The target is an ArsR/SmtB family transcription factor from Actinomycetes, possibly just one domain of the protein. The site spans two helices, the loop between them, and neighbouring strands and loop residues. The binder is an antibody Fv.

Target sequence: MDRSTAKIFEALGDPVRRFILELVAADEQPAGAVVAAVQQRAPISQPGVSQQRKVLRGAGLVSVRAEGPRRLVARDPPGVDAARA

Starting antibody: VH: DVQLQESGPSLVKPSQTLSLTCSVTGDSISSNRNSWIRKFPGNRLEYMGYVRSDGNTLYNPSLKSRISITRDTSKNQYYLDLNSVTTEDTATYYCANSRRRYWGQGTLVTVSA VL: DIVLTQSPATLSVTPGNSVSLSCRASQSVIIILHWYQQKSHESPRLLIKFASTLESGIPSRFSGSGSGTDFTLSINSVETEDFGMYFCQQSFVFPFTFGGGTKLEIK

The two are predicted to dock like this:
Amino acid sequence: MDRSTAKIFEALGDPVRRFILELVAADEQPAGAVVAAVQQRAPISQPGVSQQRKVLRGAGLVSVRAEGPRRLVARDPPGVDAARA
Amino acid sequence: DVQLQESGPSLVKPSQTLSLTCSVTGDSISSNRNSWIRKFPGNRLEYMGYVRSDGNTLYNPSLKSRISITRDTSKNQYYLDLNSVTTEDTATYYCANSRRRYWGQGTLVTVSA
Amino acid sequence: DIVLTQSPATLSVTPGNSVSLSCRASQSVIIILHWYQQKSHESPRLLIKFASTLESGIPSRFSGSGSGTDFTLSINSVETEDFGMYFCQQSFVFPFTFGGGTKLEIK
């Protein structure tokens, strides 16, 4: 298992991170909606949700883009999706 | 402009495999989640599933054993195969780019003996 | 699966009047609810995303509101081009689901 693959498996070890990936799997979602959805299911602060998203982004599993005043979170494929960043 | 166009047979016999192609112009399918959606007679819409940029798929559980969504990035096309069809699979089939909310024009597929 | 229930099934309106269409979800979808218009022999057209955000190119007489389980599409001063089917769709929990639709027709 190479280091990129190990980083992905580590990122997927957390239930909150897996839930975030499910939320953004087929469609991008506003960052605020991701926070709200996670907080419905877990006792986690907004900074805590943002930290989980940063772990996913660092593993190449999500991307964030700006659209006007909104930040939209989307699922990225592992290791191959650099053109989307 | 992004355009999606469905193609394939309009008539399929029961127990056969329904096979459709979505041809995409104006954007790369590699940058998008590429979906299939169908509309039954009576205006009920069903999200069938998609193929992601990395080639992985997610299928509606109601179809999981019968559905396959694949792609050919060199042709900028993606495909639907629905096995073992019945008359209940008669519908208008749409391909869609979920991020950009673009839809093809739809193609009516009738399953009839 | 999250069931989306739209009401009314049919809504008759004289052009120039305003209407509201309801979509209710069987469980909370936060704001991850979208509205589409579909006219005869056309594909669906996205109108509203994330409950209240107007899609680019859609007339400002369309608006959306609601959160959780209760959502509304409003059309101020209906125009003849607005007649057709309207569907809500949730993309919060897979499988994504659509409402049964509301037909907007001329009175």

Binder residues are marked HC (heavy chain) or LC (light chain), and unmarked residues belong to the target. Numbering is sequential along each chain. All structures and outcomes here come from computer prediction, not from an assay. Each candidate is made from, and compared with, the best so far, called the working design.

Problem: What's the verdict on HC Ser53→Ala + HC Asp54→Asn + LC Ser91→Tyr?

Solution: Unfavourable, with weaker predicted binding, so the starting antibody stays. The two CDR-H2 residues originally just graze the target near Pro77, while LC Ser91 in CDR-L3 hydrogen-bonds through its backbone to Gln29. The candidate cannot be placed reliably on the target. Tyrosine may be too bulky here, but its effect is not isolated.

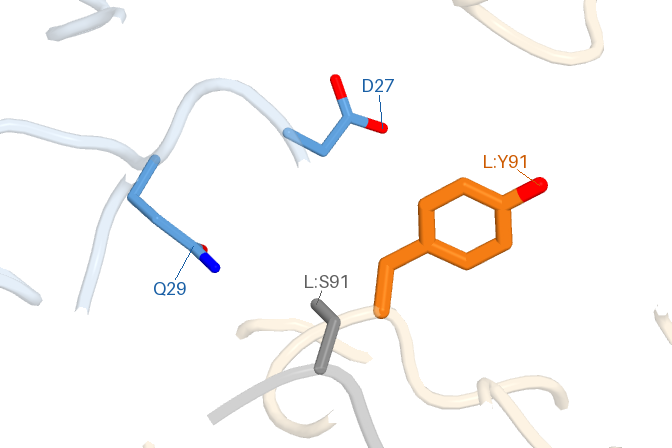
LC Ser91→Tyr near Asp27 and Gln29, with the old side chain gray, the new one orange and target residues blue. The close-ups each come from a single predicted structure, whose polar contacts are dashed; the discussion ignores those that don't recur across predictions.

Problem: Does HC Arg33→Asp + LC Ser91→Thr + LC Phe96→Leu reduce binding to the target?

Solution: No, it greatly increases predicted binding, and this becomes the working design. LC Thr91 keeps the backbone bond to Gln29 and adds a hydrogen bond and packing with Asp27, a plausible use of its hydroxyl and methyl groups. LC Leu96, also in CDR-L3, rests on Ala26 as phenylalanine did.

In CDR-H1, HC Asp33 gives up arginine's contact with Ala26 and its hydrogen bonds to the Val24 and Ala25 backbone, and sits near the like-charged Asp27. However, a potentially repulsive approach between HC Arg52 and Arg75 disappears. The three mutations share the credit.

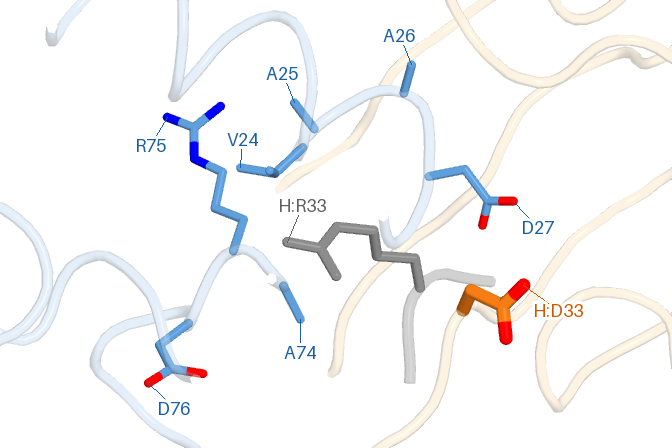
HC Arg33→Asp with Val24, Ala25, Ala26, Asp27 and Arg75.

Problem: Does the HC Ser53→Asp + HC Arg99→Lys candidate still hold onto the target as well as before?

Solution: No, it is predicted to hold on less well and is dropped. HC position 53 makes no lasting contact either way. In CDR-H3, HC Arg99 lies against Glu28 and forms a salt bridge with it; lysine keeps the packing but pairs with Asp27. Since a salt bridge remains, the contacts don't clearly explain the loss.

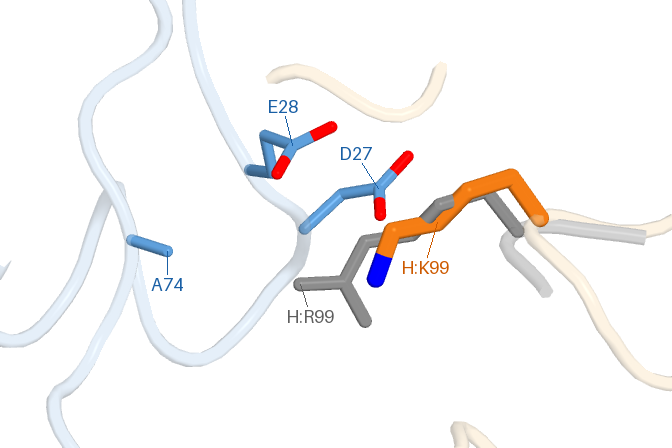
HC Arg99→Lys beside Asp27 and Glu28.

Problem: I'm curious whether HC Ser30→Asp + LC Thr91→Ile leaves the target bound more firmly than the working design does.

Solution: No, far less firmly in the prediction, so neither mutation is kept. HC position 30 in CDR-H1 has no steady contact before or after. LC Ile91 retains the packing on Asp27 and the backbone bond to Gln29, but has no hydroxyl to offer Asp27. Leaving that carboxylate against a hydrocarbon is the likelier cause.

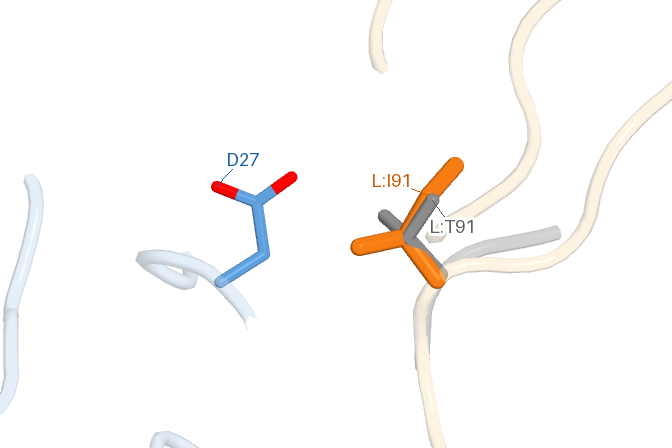
LC Thr91→Ile next to Asp27.

Problem: What's the verdict on LC Ile30→Met + LC Thr91→Leu?

Solution: Strongly unfavourable, with much weaker predicted binding, and the working design stands. LC Ile30 in CDR-L1 covers the helix face formed by Ala33, Ala36 and Ala37. No dependable pose emerges for the candidate. Leucine again removes the hydroxyl that bonds to Asp27, though the more flexible methionine may also contribute.

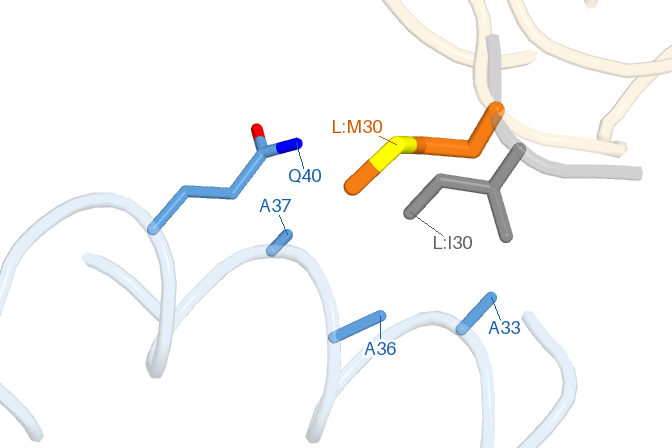
LC Ile30→Met with Ala33, Ala36, Ala37 and Gln40.

Problem: Does HC Tyr50→Trp + HC Arg99→His + LC Ser52→Asp reduce binding to the target?

Solution: No, predicted binding holds about level, so the working design is unchanged. In CDR-H2, HC Trp50 trades tyrosine's hydrogen bond to the Ala25 backbone for one to Ala26, against which it also packs. HC His99 loses the Glu28 salt bridge but stays against that residue and hydrogen-bonds to Asp27. LC Asp52 in CDR-L2 brushes Arg70, where serine had no steady contact. Gains and losses may cancel.

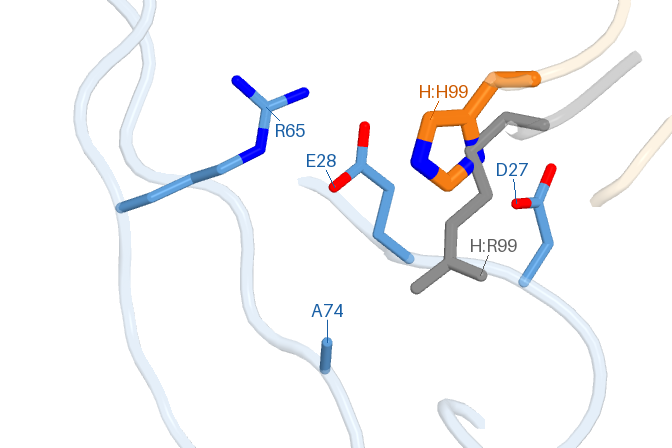
HC Arg99→His near Asp27, Glu28 and Arg65.

Problem: Does the LC Thr53→Ile + LC Thr91→Ile candidate still hold onto the target as well as before?

Solution: No, its predicted hold is far weaker, and it is discarded. LC Thr53 in CDR-L2 hydrogen-bonds to Arg70, as LC Thr91 does to Asp27. The candidate has no trustworthy pose. Isoleucine shares threonine's branching but lacks its hydroxyl, so the loss of polar partners for these charged residues is a reasonable explanation.

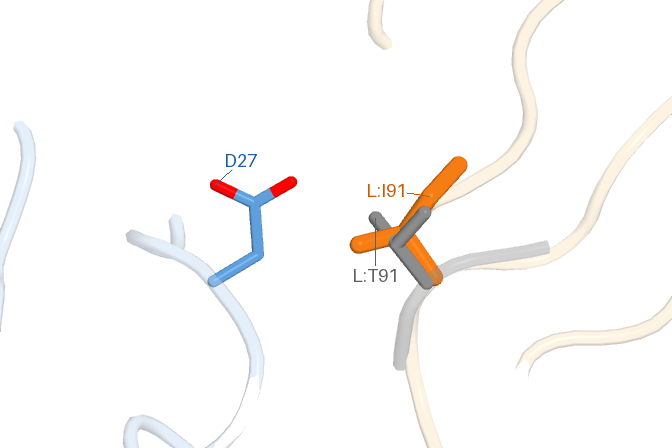
LC Thr91→Ile with Asp27.

Problem: Does HC Ser53→Gly + LC Val93→Leu leave the target bound more firmly than the working design does?

Solution: Yes, more firmly by prediction, and both mutations are carried forward. LC Val93 in CDR-L3 only skims Leu23 and Ala26, whereas the longer leucine settles against Glu22 and Leu23. HC Gly53 makes no steady contact itself, but may let CDR-H2 adjust: HC Asp54 gains a salt bridge to Arg75, HC Asn56 meets Arg75 and HC Leu58 meets Ala25. LC Ile30 loses Ala37. Either mutation, or both, could supply the gain.

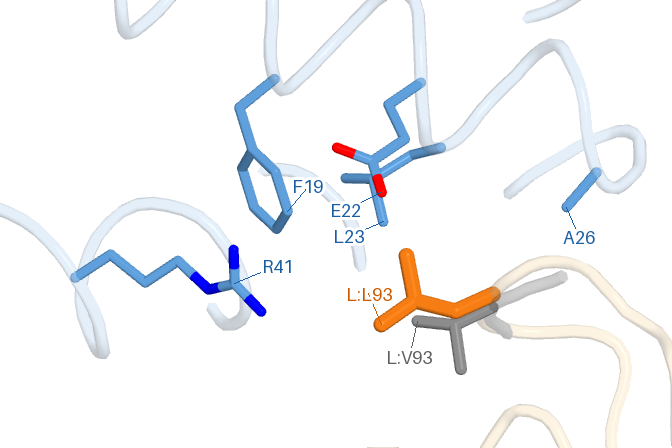
LC Val93→Leu among Phe19, Glu22, Leu23 and Ala26.

Problem: What's the verdict on LC Phe50→Leu + LC Leu96→Thr?

Solution: Neutral. Predicted binding is about unchanged, and the pair is not adopted. LC Phe50 in CDR-L2 lies across Pro30, Arg70 and Leu72; leucine keeps Pro30 and Arg70. LC Thr96 loosens the contact with Ala26, and the salt bridge from HC Asp54 to Arg75 goes as HC Arg52 moves against Arg75 and Pro77. Leucine apparently covers enough of the Pro30 patch.

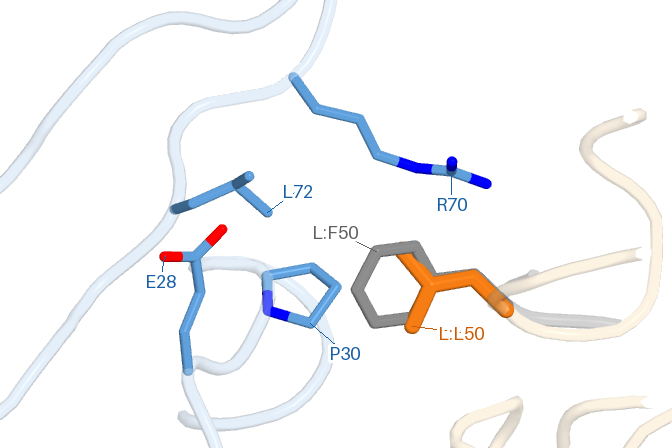
LC Phe50→Leu by Pro30, Arg70 and Leu72.

Problem: Does LC Ile30→Leu + LC Leu96→Tyr reduce binding to the target?

Solution: Yes, it sharply reduces predicted binding, and the candidate is set aside. In the working design, LC Ile30 rests on Ala33 and Ala36, and LC Leu96 on Ala26. The candidate yields no credible pose, so the cause is uncertain. Size alone is a poor explanation at LC position 96, which began as phenylalanine; the added hydroxyl or the altered branching at LC position 30 could matter.

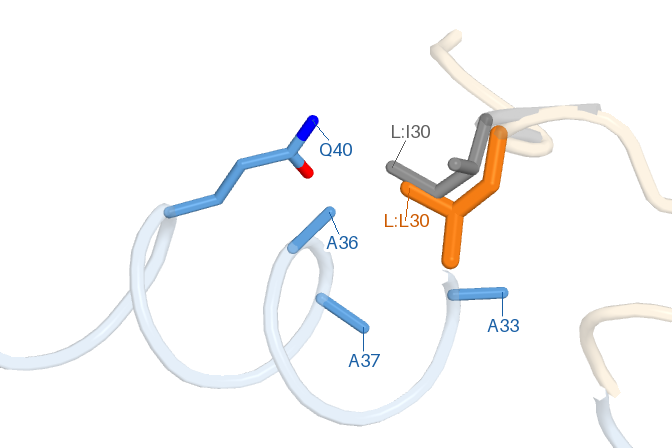
LC Ile30→Leu, laid onto the earlier design's pose, with Ala33, Ala36, Ala37 and Gln40.

Problem: Does the HC Arg99→Ala + LC Phe50→Ser candidate still hold onto the target as well as before?

Solution: No, it is modelled as holding less well, so the working design remains. HC Ala99 escapes arginine's like-charge approach to Arg65, but forfeits the packing and salt bridge with Glu28 and only grazes Asp27. LC Ser50 scarcely reaches Pro30 and leaves Arg70 and Leu72. The salt bridge from HC Asp54 to Arg75 also goes. Both new side chains seem too short for their patches.

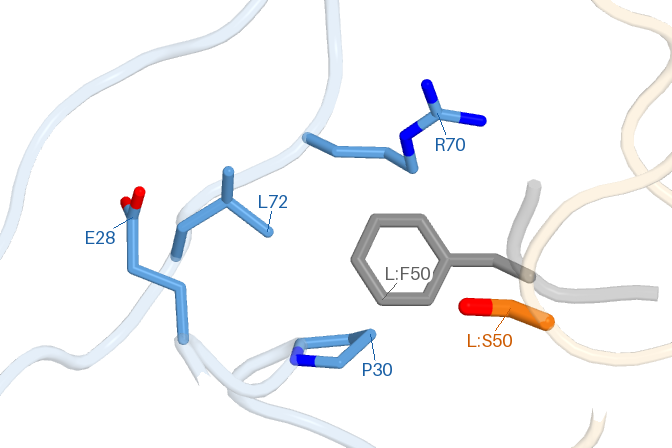
LC Phe50→Ser with Pro30, Arg70 and Leu72.

Problem: I'd like to know whether HC Arg52→Ser + LC Phe92→Leu leaves the target bound more firmly than the working design does.

Solution: Yes, it is predicted to bind more firmly and becomes the working design. HC position 52 in CDR-H2 touches the target only lightly either way, but serine removes a positive charge beside Arg75. That may help HC Asp33, which now forms a salt bridge with Arg75 and no longer crowds Asp27. In CDR-L3, LC Leu92 gives up Ala37 but keeps Leu23 and the backbone bond to Gln29, while LC Leu93 gains Phe19. The two contributions cannot be separated.

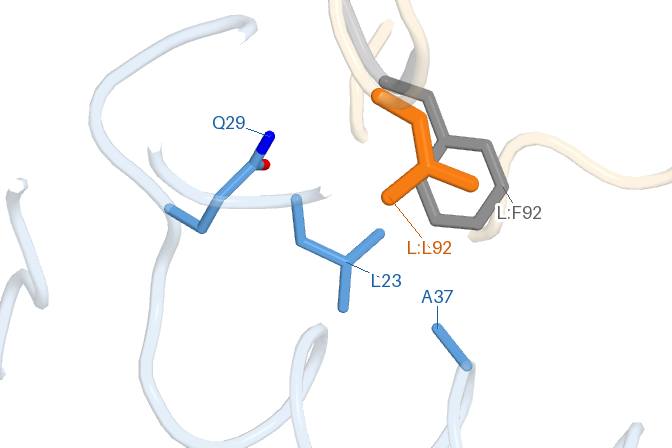
LC Phe92→Leu near Leu23, Gln29 and Ala37.

Problem: What's the verdict on HC Leu58→Ile + LC Phe50→Val?

Solution: Unfavourable, with weaker predicted binding, and neither is retained. HC Ile58 in CDR-H2 sits on Ala25 as leucine does. LC Val50 loses Leu72 and hardly reaches Pro30 or Arg70, and HC Asp33 loses its salt bridge to Arg75. Taken with the leucine and serine candidates, this suggests that LC position 50 needs reach as well as hydrophobicity.

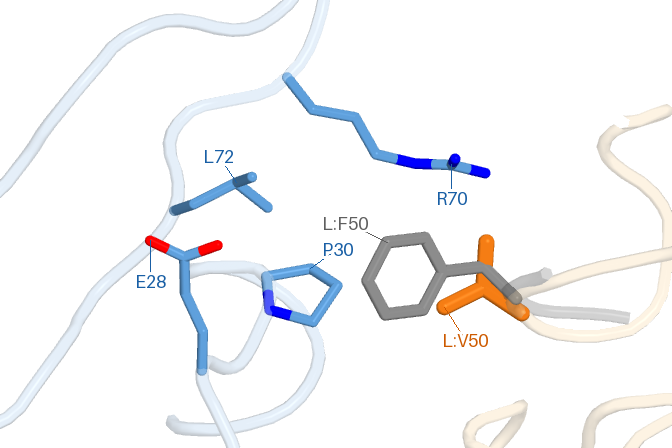
LC Phe50→Val beside Pro30, Arg70 and Leu72.

Problem: Does LC Leu92→Arg + LC Leu93→Gly reduce binding to the target?

Solution: Yes, predicted binding falls steeply, so both leucines stay. LC Arg92 preserves the backbone bond to Gln29 but leaves Leu23, and LC Gly93 has no side chain to cover Phe19, Glu22 and Leu23. In CDR-L1, LC Ser28 loses its hydrogen bond to Gln40 and LC Ile30 loses Ala36. Uncovering the largely hydrophobic helix face probably outweighs new HC contacts with Ala26.

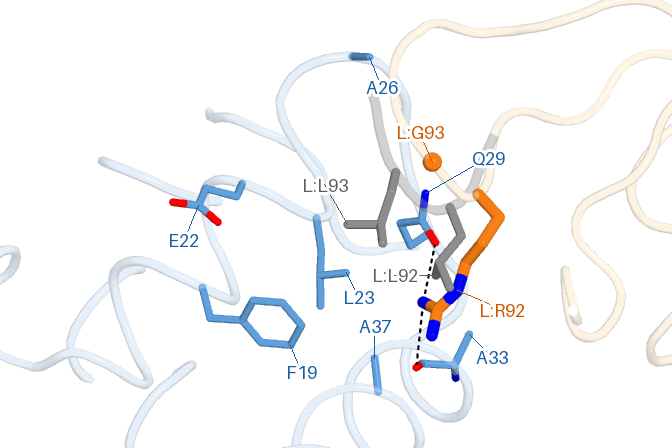
LC Leu92→Arg + LC Leu93→Gly with Phe19, Glu22, Leu23 and Gln29.

Problem: Does the LC Lys49→Tyr + LC Leu92→Trp candidate still hold onto the target as well as before?

Solution: No, it is expected to hold far less well and is not kept. Tyrosine removes the salt bridge from framework residue LC Lys49 to Glu67, although HC Arg101 takes up that partner. LC Trp92 contacts more than leucine does, adding packing on Gln29, Ala33 and Ala37. Yet LC Ser28 loses Gln40, LC Ile30 loses Ala36 and LC Leu93 loses Phe19. The large ring may displace its neighbours, with the lysine loss possibly adding to the cost.

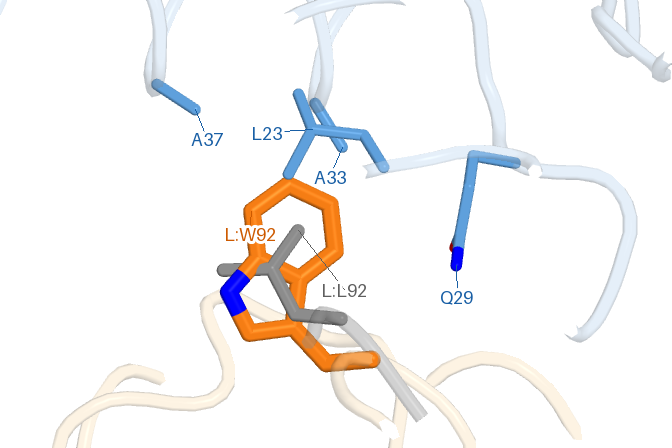
LC Leu92→Trp among Leu23, Gln29, Ala33 and Ala37.

Problem: Does HC Asn56→Thr + LC Thr91→Ile + LC Leu92→Asn leave the target bound more firmly than the working design does?

Solution: No, much less firmly in the model, and the working design is kept. HC Asn56 in CDR-H2 has no steady contact to lose at this stage. The LC mutations remove the hydroxyl that bonds to Asp27 and replace Leu23's hydrophobic partner with a polar amide. Both are plausible causes, but the candidate's pose is too uncertain to tell.

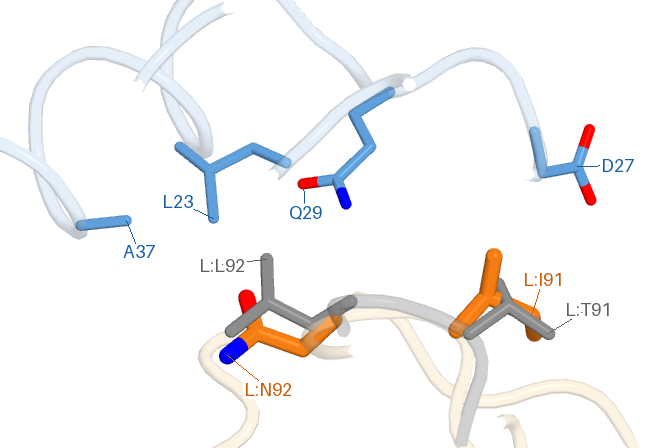
LC Thr91→Ile + LC Leu92→Asn with Leu23, Asp27, Gln29 and Ala37.

The best design overall carries HC Arg33→Asp + HC Arg52→Ser + HC Ser53→Gly + LC Ser91→Thr + LC Phe92→Leu + LC Val93→Leu + LC Phe96→Leu. It is predicted to bind far better than the starting antibody, with a confidently modelled interface.

Final antibody: VH: DVQLQESGPSLVKPSQTLSLTCSVTGDSISSNDNSWIRKFPGNRLEYMGYVSGDGNTLYNPSLKSRISITRDTSKNQYYLDLNSVTTEDTATYYCANSRRRYWGQGTLVTVSA VL: DIVLTQSPATLSVTPGNSVSLSCRASQSVIIILHWYQQKSHESPRLLIKFASTLESGIPSRFSGSGSGTDFTLSINSVETEDFGMYFCQQTLLFPLTFGGGTKLEIK

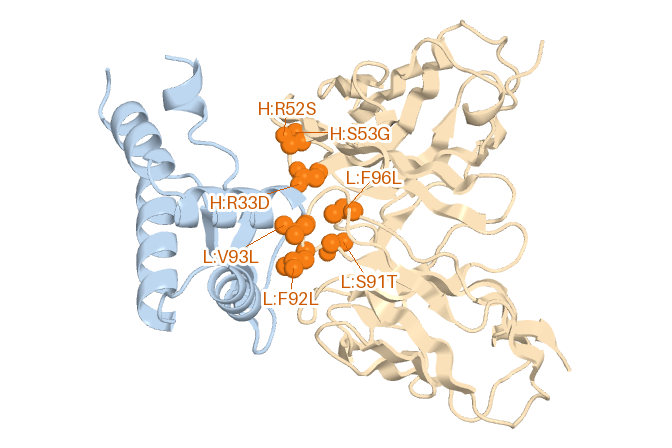
The whole final complex, with the target pale blue, the binder pale orange and side chains that differ from the start as orange spheres.

What does this target want from a binder? Every candidate combines mutations, so preferences at single positions are inferences. The predictions favor a small hydroxyl side chain, threonine, at LC position 91 facing Asp27, and leucines at LC positions 92 and 93 over the helix bearing Phe19 and Leu23. They favor keeping LC Ile30 on Ala33 and Ala36, and phenylalanine, or perhaps leucine, at LC position 50 over Pro30 and Arg70.

Around this core, the favored design matches charges and polar groups: HC Asp33 with Arg75, HC Arg99 with Glu28, HC Arg100 with Asp27, LC Lys49 with Glu67, LC Thr53 with Arg70 and LC Ser28 with Gln40. Small residues at HC positions 52 and 53 accompany the gains near Arg75.

The predictions argue against isoleucine, leucine or tyrosine at LC position 91, and against charged, polar or tryptophan side chains at LC position 92. They also disfavor short side chains at LC positions 50 and 93, and possibly a positive charge beside Arg75.